# Mutating a nanobody against a DUF1797 family protein

The target is a DUF1797 family protein from Limosilactobacillus.

Target sequence: MIREKGMSLAEQSELVKIVKRLEAMQDDRSRNRQSRTFTMFGVAVCDVTYLHDEGIFILVQLDNSERYRFDKLDLAAIEIYRCLYDFQESF

Starting nanobody, numbered sequentially rather than by an antibody scheme: EVQLVESGGGLVQPGGSLTLSCAASGSIGIIDVMAWYRQAPGKKRELVAGIFLSGRAVYMDSVKGRFTISRDNAKNSVYLQMNSLRAEDTAVYYCAAFVFLPSGGIPIYWGQGTLVTVSS

The predicted pose of the binder on its target:
């Protein structure tokens, strides 16, 4: 929470939500592969897969099929947010 | 509106060093994440490093140990110290800022880029 900087949790909730979802994927060892779809306005924007054996996130930006690989959760979170923001700004 | 201006690019030999700078100006607000991306000819833009307001830094694997990202919040500036440069580091480097707005959004602002060429 960044309450001391005059920002509410709701004002930064989307990035925090992304980080929490990625942490949950890393923590869920029920399967080697964990997948989540990030949507906006009812449209799928990107798919994210975590591969436990490799310790990597794979991000697929659905509108252009571009693939990104990250071995750090924070890099994945930054790039997922960029994908969602770019999609939002296309309107 | 936030404007970002990159500087510090240039021609350098393999094994050399460069420091990239990016200064934010305008109606800045609070900058949550500052990041460096790069794009080599014929390749997609890739996230190289990011630094959070807390000072926590994160790097793509191929630059870890060679590149250091830092920020000066008083100057609203971010820096990328690039050491042990290799030919594959040749790219246009872009600064990005993820800015908290009072309205609750976190818009992303981009600089125009600075060219780094690593050539023997």
């Amino acid at each position: 929470m960044i309450r001391e900087k005059g920002m509410s949790l709701a004002e930064q909730s989307e990035l925090v939500k992304i980080v929490k979802r990625l942490e949950a994927m890393q923590d869920d060892r029920s399967r080697n592969r964990q997948s989540r779809t990030f949507t906006m306005f009812g449209v799928a924007v990107c798919d994210v897969t975590y591969l436990h054996d490799e310790g990597i996130f794979i991000l697929v930006q659905l509108d252009n099929s571009e693939r990104y690989r990250f071995d750090k959760l924070d890099l994945a979170a930054i790039e997922i947010y960029r994908c969602l923001y770019d999609f939002q700004e296309s309107f | 509106e936030v404007q970002l201006v990159e500087s510090g690019g240039g021609l350098v030999q393999p094994g050399g060093s460069l420091t990239l700078s990016c200064a934010a100006s305008g109606s800045i607000g609070i900058i949550d994440v500052m990041a460096w991306y790069r794009q080599a000819p014929g390749k997609k833009r890739e996230l190289v490093a990011g630094i959070f307001l807390s000072g926590r830094a994160v790097y793509m694997d191929s630059v870890k140990g060679r590149f250091t990202i830092s920020r000066d919040n008083a100057k609203n500036s971010v820096y990328l110290q690039m050491n042990s440069l290799r030919a594959e580091d040749t790219a246009v480097y872009y600064c990005a800022a993820f800015v908290f707005l009072p309205s609750g959004g976190i818009p992303i602002y981009w600089g125009q880029g600075t060219l780094v060429t690593v050539s023997s």

All structures and binding changes here are a model's predictions for each mutant, not measurements.

## CDR1, CDR2 and the target helix around I78

Does V33Y make a better binder than the starting design?

Prediction: No, a far poorer one. In the binder's CDR1, V33 rests against the target's I78, pairing two compact hydrophobic side chains. With tyrosine there, the model cannot place the binder reliably, perhaps because the ring needs more room than the helix allows. The starting design remains the running best.

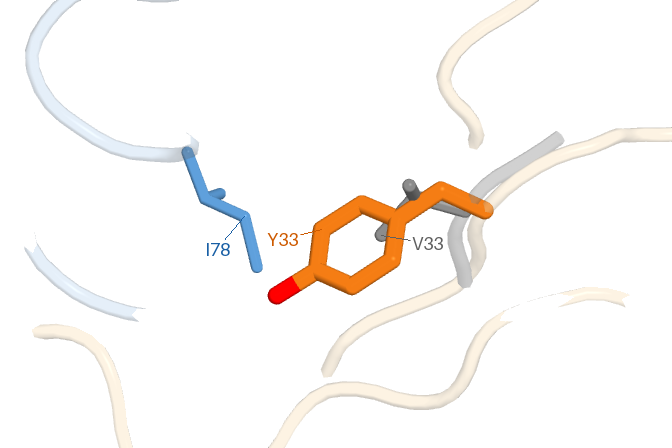
V33Y laid onto the earlier pose near target I78, with the old side chain gray, the new one orange and the target blue. In every panel, a dashed line is a polar contact in that particular model; the text goes by what most predictions agree on, which may be fewer bonds.

Can the V58F mutant out-bind the running best?

Prediction: No, it falls far short. V58, in CDR2, nestles against the target's K72, D74 and L75. Phenylalanine keeps the position hydrophobic, yet no convincing complex emerges, which points to size or shape as the problem. Valine stays.

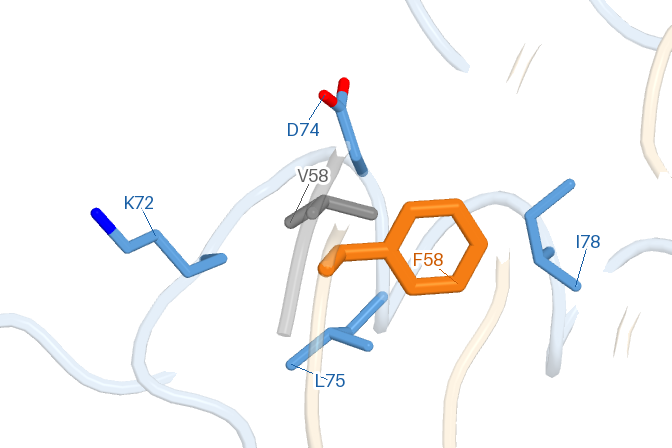
V58F with target residues K72, D74, L75 and I78.

Were the binder to carry F52N, how would it fare against the running best?

Prediction: Likely far worse. The ring of F52, also in CDR2, lies against the target's D74 and I78. With asparagine, the binding position becomes uncertain. A small polar amide is probably a poor substitute for a nonpolar surface here, and the mutation is dropped.

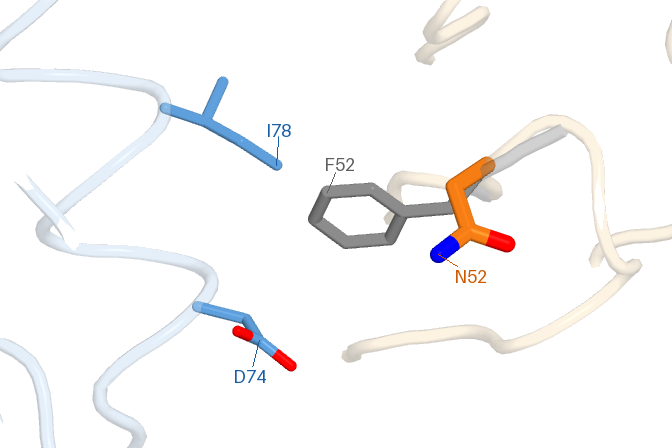
F52N laid onto the earlier pose, beside target D74 and I78.

## CDR3 and its neighboring loops

Do L53E and F98Y together make the binder less effective?

Prediction: No, it is about equally effective. Position 53 in CDR2 makes no lasting contact as either leucine or glutamate. In CDR3, Y98 meets the target's I78 and Y81 just as F98 does, suggesting that the ring does the work and the added hydroxyl is tolerated. Neither mutation is kept.

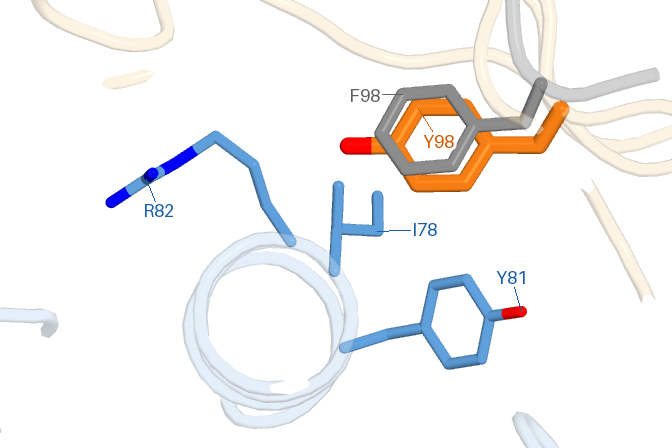
F98Y with target residues I78, Y81 and R82.

True or false: the mutant with V58K and I108F binds less tightly than the running best.

Prediction: True, much less tightly. Lysine puts a long, charged chain where V58 meets the target's K72, D74 and L75. Phenylalanine adds bulk where CDR3's I108 fits against the target's Y81, R82 and Y85. The model settles on no dependable arrangement, and either mutation could be responsible. Both are discarded.

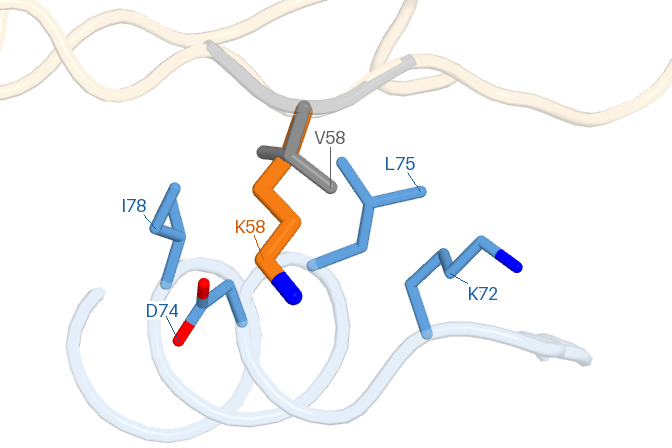
V58K laid onto the earlier pose, among target K72, D74, L75 and I78.

Is the I106L version a better binder than the running best?

Prediction: Yes, it is the better binder. At this CDR3 position, both residues lean on the target's Y81 and hydrogen-bond to it through their backbone, so the contacts do not explain the gain. One possibility is that isoleucine, which branches right beside the backbone, restricts the loop more than leucine does. I106L joins the running best.

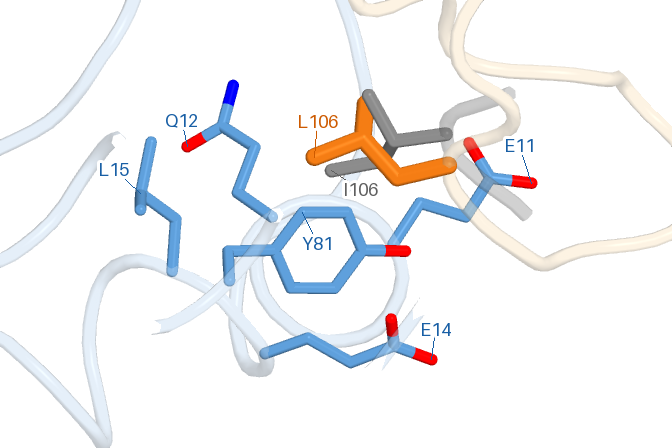
I106L with target residues E11, Q12, E14, L15 and Y81.

Can a V58M mutant out-bind this new running best?

Prediction: No, it falls well short. The binder's V58 now sits against the target's D74 and L75, and methionine leaves the complex without a trustworthy fit. Even a flexible hydrophobic chain seems hard to accommodate when it reaches farther than valine. V58 is retained.

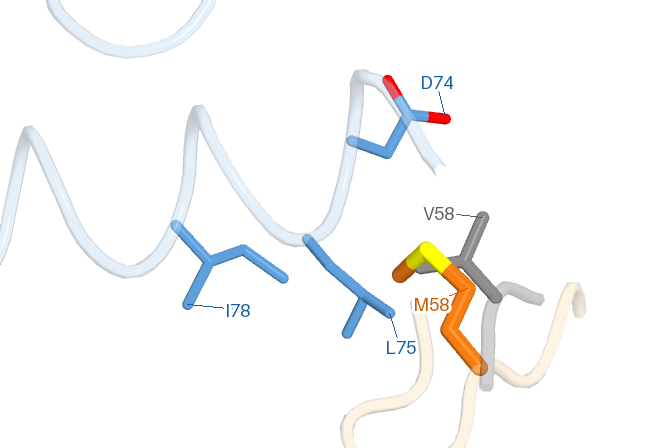
V58M beside target D74, L75 and I78.

Were the binder to carry V33W and L101V, how would it compare with the running best?

Prediction: Likely much worse. V33 touches the target's I78, while L101 in CDR3 has no consistent partner, and the double mutant cannot be placed with any certainty. Tryptophan's bulk is the likelier cause, given the result for V33Y, although L101V is not tested alone. Neither goes forward.

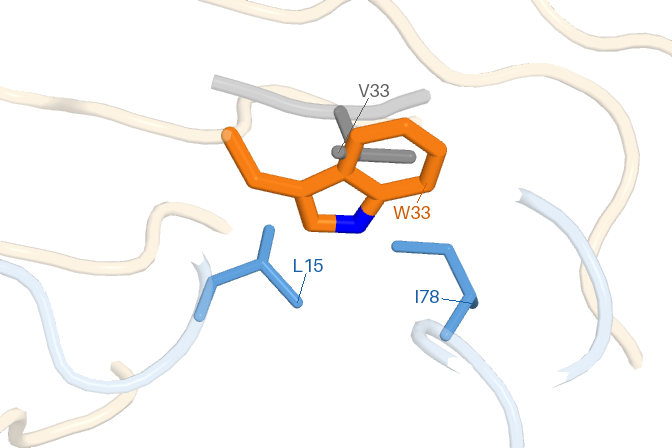
V33W with target residues L15 and I78.

Does G105N render the binder less effective?

Prediction: No, it is about as effective as before. G105 in CDR3 has no steady hold on the target, and asparagine only grazes the target's E14 and Y81. Nearby, the binder's G104 gains a backbone-to-backbone hydrogen bond with target E14, and its L106 reaches target S13. These additions bring no clear benefit, so glycine stays.

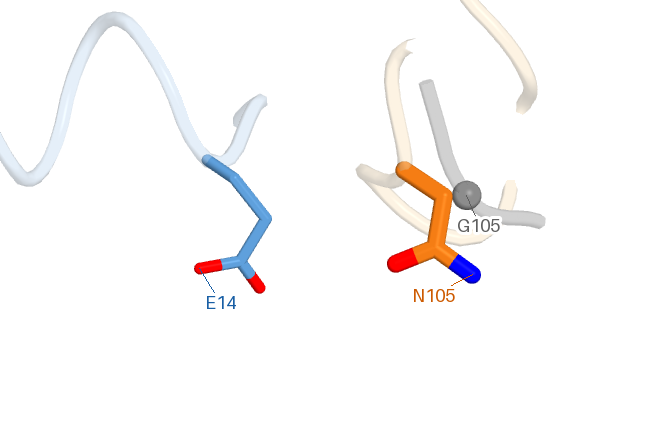
G105N near target E14.

## CDR2 and the edges of the interface

True or false: the V58W mutant binds less tightly than the running best.

Prediction: True, by a wide margin. Valine's contact with the target's D74 and L75 gives way to a complex the model cannot pin down. Tryptophan is the largest side chain, and its result fits the idea that this spot has little spare room. The mutation is rejected.

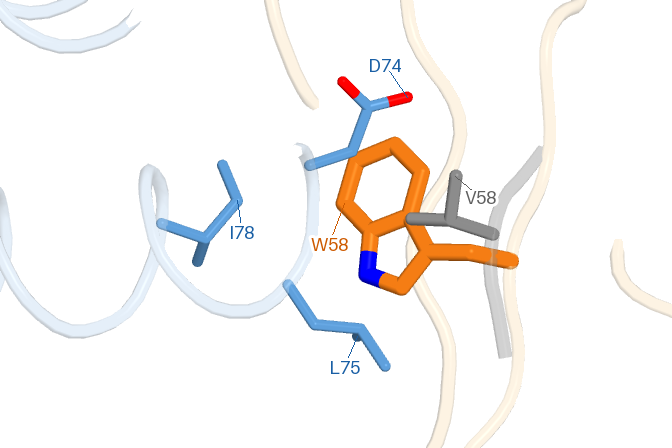
V58W with target residues D74, L75 and I78.

Does S54D give a better binder than the running best?

Prediction: Yes, a far better one. S54 in CDR2 only brushes the target's E4, and aspartate makes no regular contact at all. The rest of the interface adjusts: the binder's D32 gains a hydrogen bond to target S13 and contact with target L15, while its K44 forms a salt bridge with target E66. Meanwhile, binder L47 loses target L75, binder W110 loses target R82, and the backbone of binder L106 gives up its bond to target Y81.

The benefit may be indirect, with the new negative charge favoring a slightly different seating, but the contacts at position 54 do not account for it. S54D is carried forward alongside I106L.

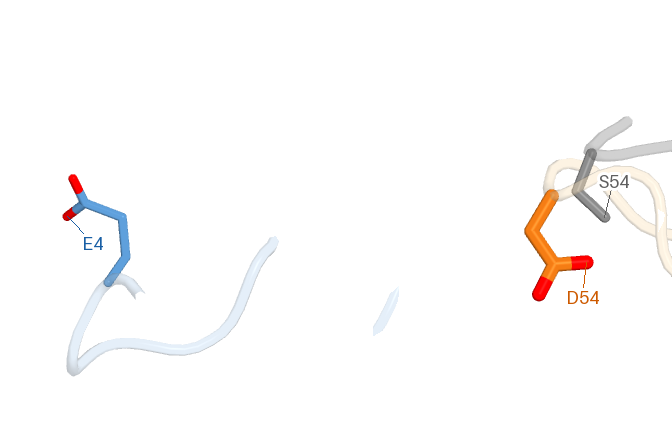
S54D near target E4.

Can the L106G mutant out-bind the running best?

Prediction: No, it roughly ties. The binder's L106 now lies against the target's E14, Y81 and L84. Glycine gives up that side chain but recovers the backbone hydrogen bond to Y81. Binder residues L47, P107 and W110 pick up target L75, Y85 and R82 respectively, while binder D32 loses target L15 and binder M60 loses target F70 and L75.

The gains and losses appear to cancel. Like leucine, glycine has no branch beside the backbone, so loop freedom may matter more than bulk here. L106 stays.

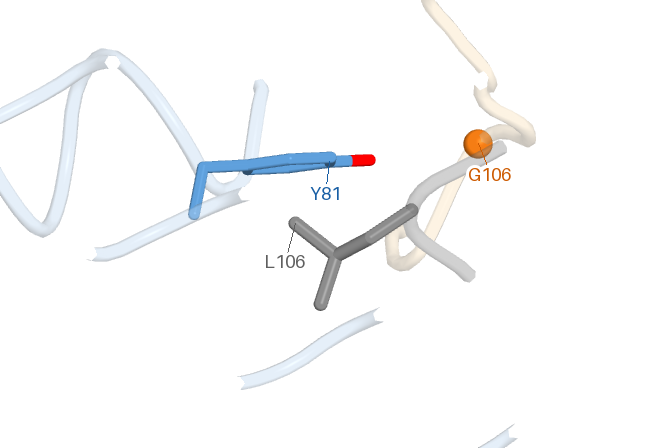
L106G beside target Y81, with the old binder laid onto the new pose.

With F52S and G105L, how would the binder fare relative to the running best?

Prediction: Likely far worse. Serine removes the ring that now covers the target's L15, D74 and I78, while leucine adds bulk where G105 skims the target's E14. No credible binding arrangement results. Losing nonpolar surface at position 52 would echo F52N, but the two mutations cannot be separated, and both are dropped.

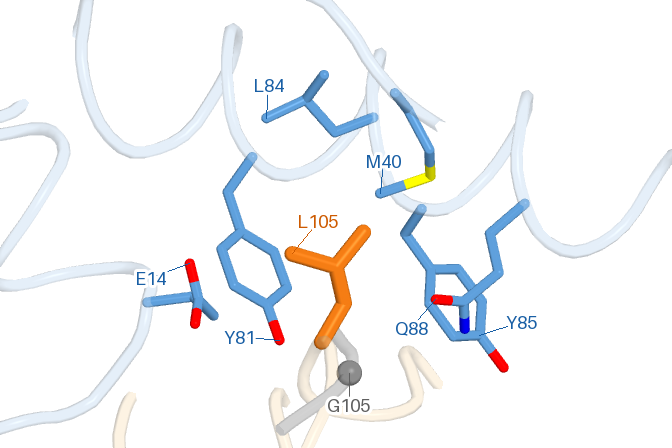
G105L with target residues E14, M40, Y81, L84, Y85 and Q88.

## Around the target's D74 and S13

Do F52L and L53S render the binder less effective?

Prediction: No, more effective. L52 keeps contact with the target's D74 but lacks phenylalanine's contacts with L15 and I78. Binder position 53 still has no stable partner, and F100 in CDR3 gains contact with the target's E11. An aromatic ring therefore seems unnecessary at position 52, where a smaller hydrophobic residue can serve. Neither mutation can take sole credit, and both enter the running best.

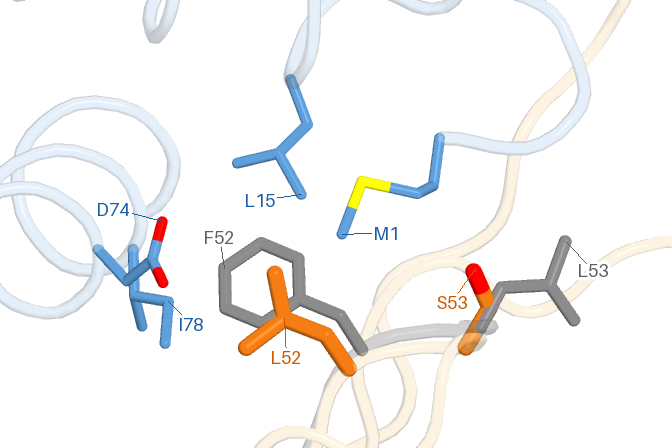
F52L and L53S with target residues M1, L15, D74 and I78.

True or false: the F100R mutant binds less tightly than the running best.

Prediction: True, far less tightly. The binder's F100 spreads across the target's E11, Q12 and S13, whereas arginine retains only S13 and forms no salt bridge with E11. In the framework, M60 loses target F70 and L75, although K44 gains target Y68. A broad, flat ring seems to suit this stretch better than a flexible positive chain, despite the acidic neighbor. F100 stays.

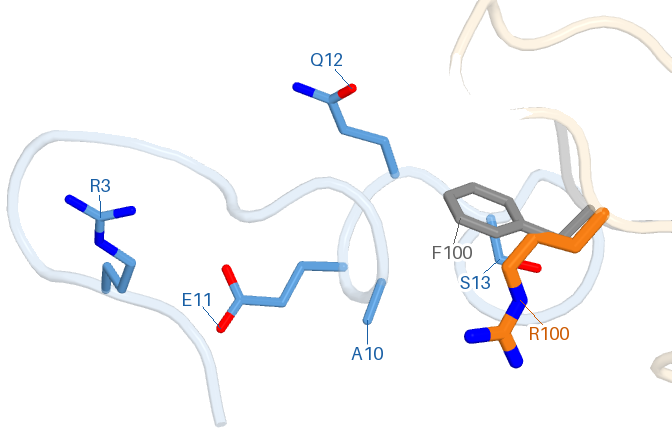
F100R with target residues R3, A10, E11, Q12 and S13.

Is the version with L52G and V58L a better binder than the running best?

Prediction: No, it is a much poorer binder. Glycine loses L52's contact with the target's D74, while L58 still meets the target's D74 and L75. The whole binder shifts: its D32 loses the hydrogen bond to target S13, and its V33 and L47 come away from target I78. In exchange, its L106 backbone bonds to target Y81, and its P107 and W110 reach target Y85 and R82.

A gap at position 52, crowding at position 58, or both could drive the shift. Neither mutation is kept.

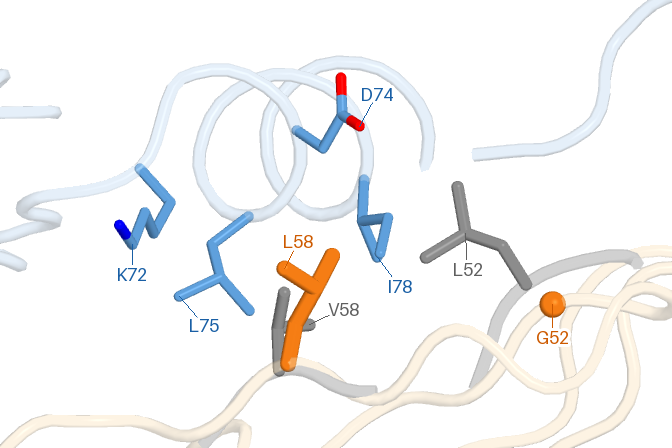
L52G and V58L with target residues K72, D74, L75 and I78.

## The whole interface

The best design overall carries F52L, L53S, S54D and I106L. It is predicted to bind far better than the starting nanobody, and its interface is modelled with confidence.

Final sequence: EVQLVESGGGLVQPGGSLTLSCAASGSIGIIDVMAWYRQAPGKKRELVAGILSDGRAVYMDSVKGRFTISRDNAKNSVYLQMNSLRAEDTAVYYCAAFVFLPSGGLPIYWGQGTLVTVSS

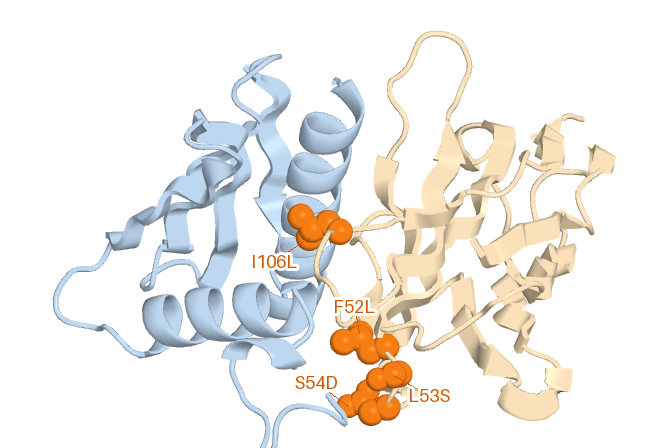
The final complex, with the target pale blue, the binder pale orange and the side chains that differ from the start as orange spheres.

The predictions favor a binder that covers the target helix from D74 to Y85 with closely fitted hydrophobic side chains. Binder V33, L47 and F98 gather around target I78, binder V58 and M60 meet target L75, and binder F98, L106 and I108 surround target Y81. Polar contacts frame this core: binder Y37 and D32 hydrogen-bond to target E79 and S13, and binder R56 and K64 form salt bridges with target D74 and D71. No mutant tests those polar residues directly.

Compact valine is favored at binder positions 33 and 58, a hydrophobic residue such as leucine at 52, and phenylalanine over arginine at 100. Position 98 appears to accept phenylalanine or tyrosine. At 106, leucine beats isoleucine, although glycine does about as well as leucine. Aspartate is strongly favored at 54 even without a steady target contact.

The predictions argue against enlarging binder positions 33 or 58, putting a small polar residue or probably glycine at 52, and trading the ring at 100 for a positive charge. They also caution against judging a mutation by its new contacts alone, since those can appear with no gain in expected binding.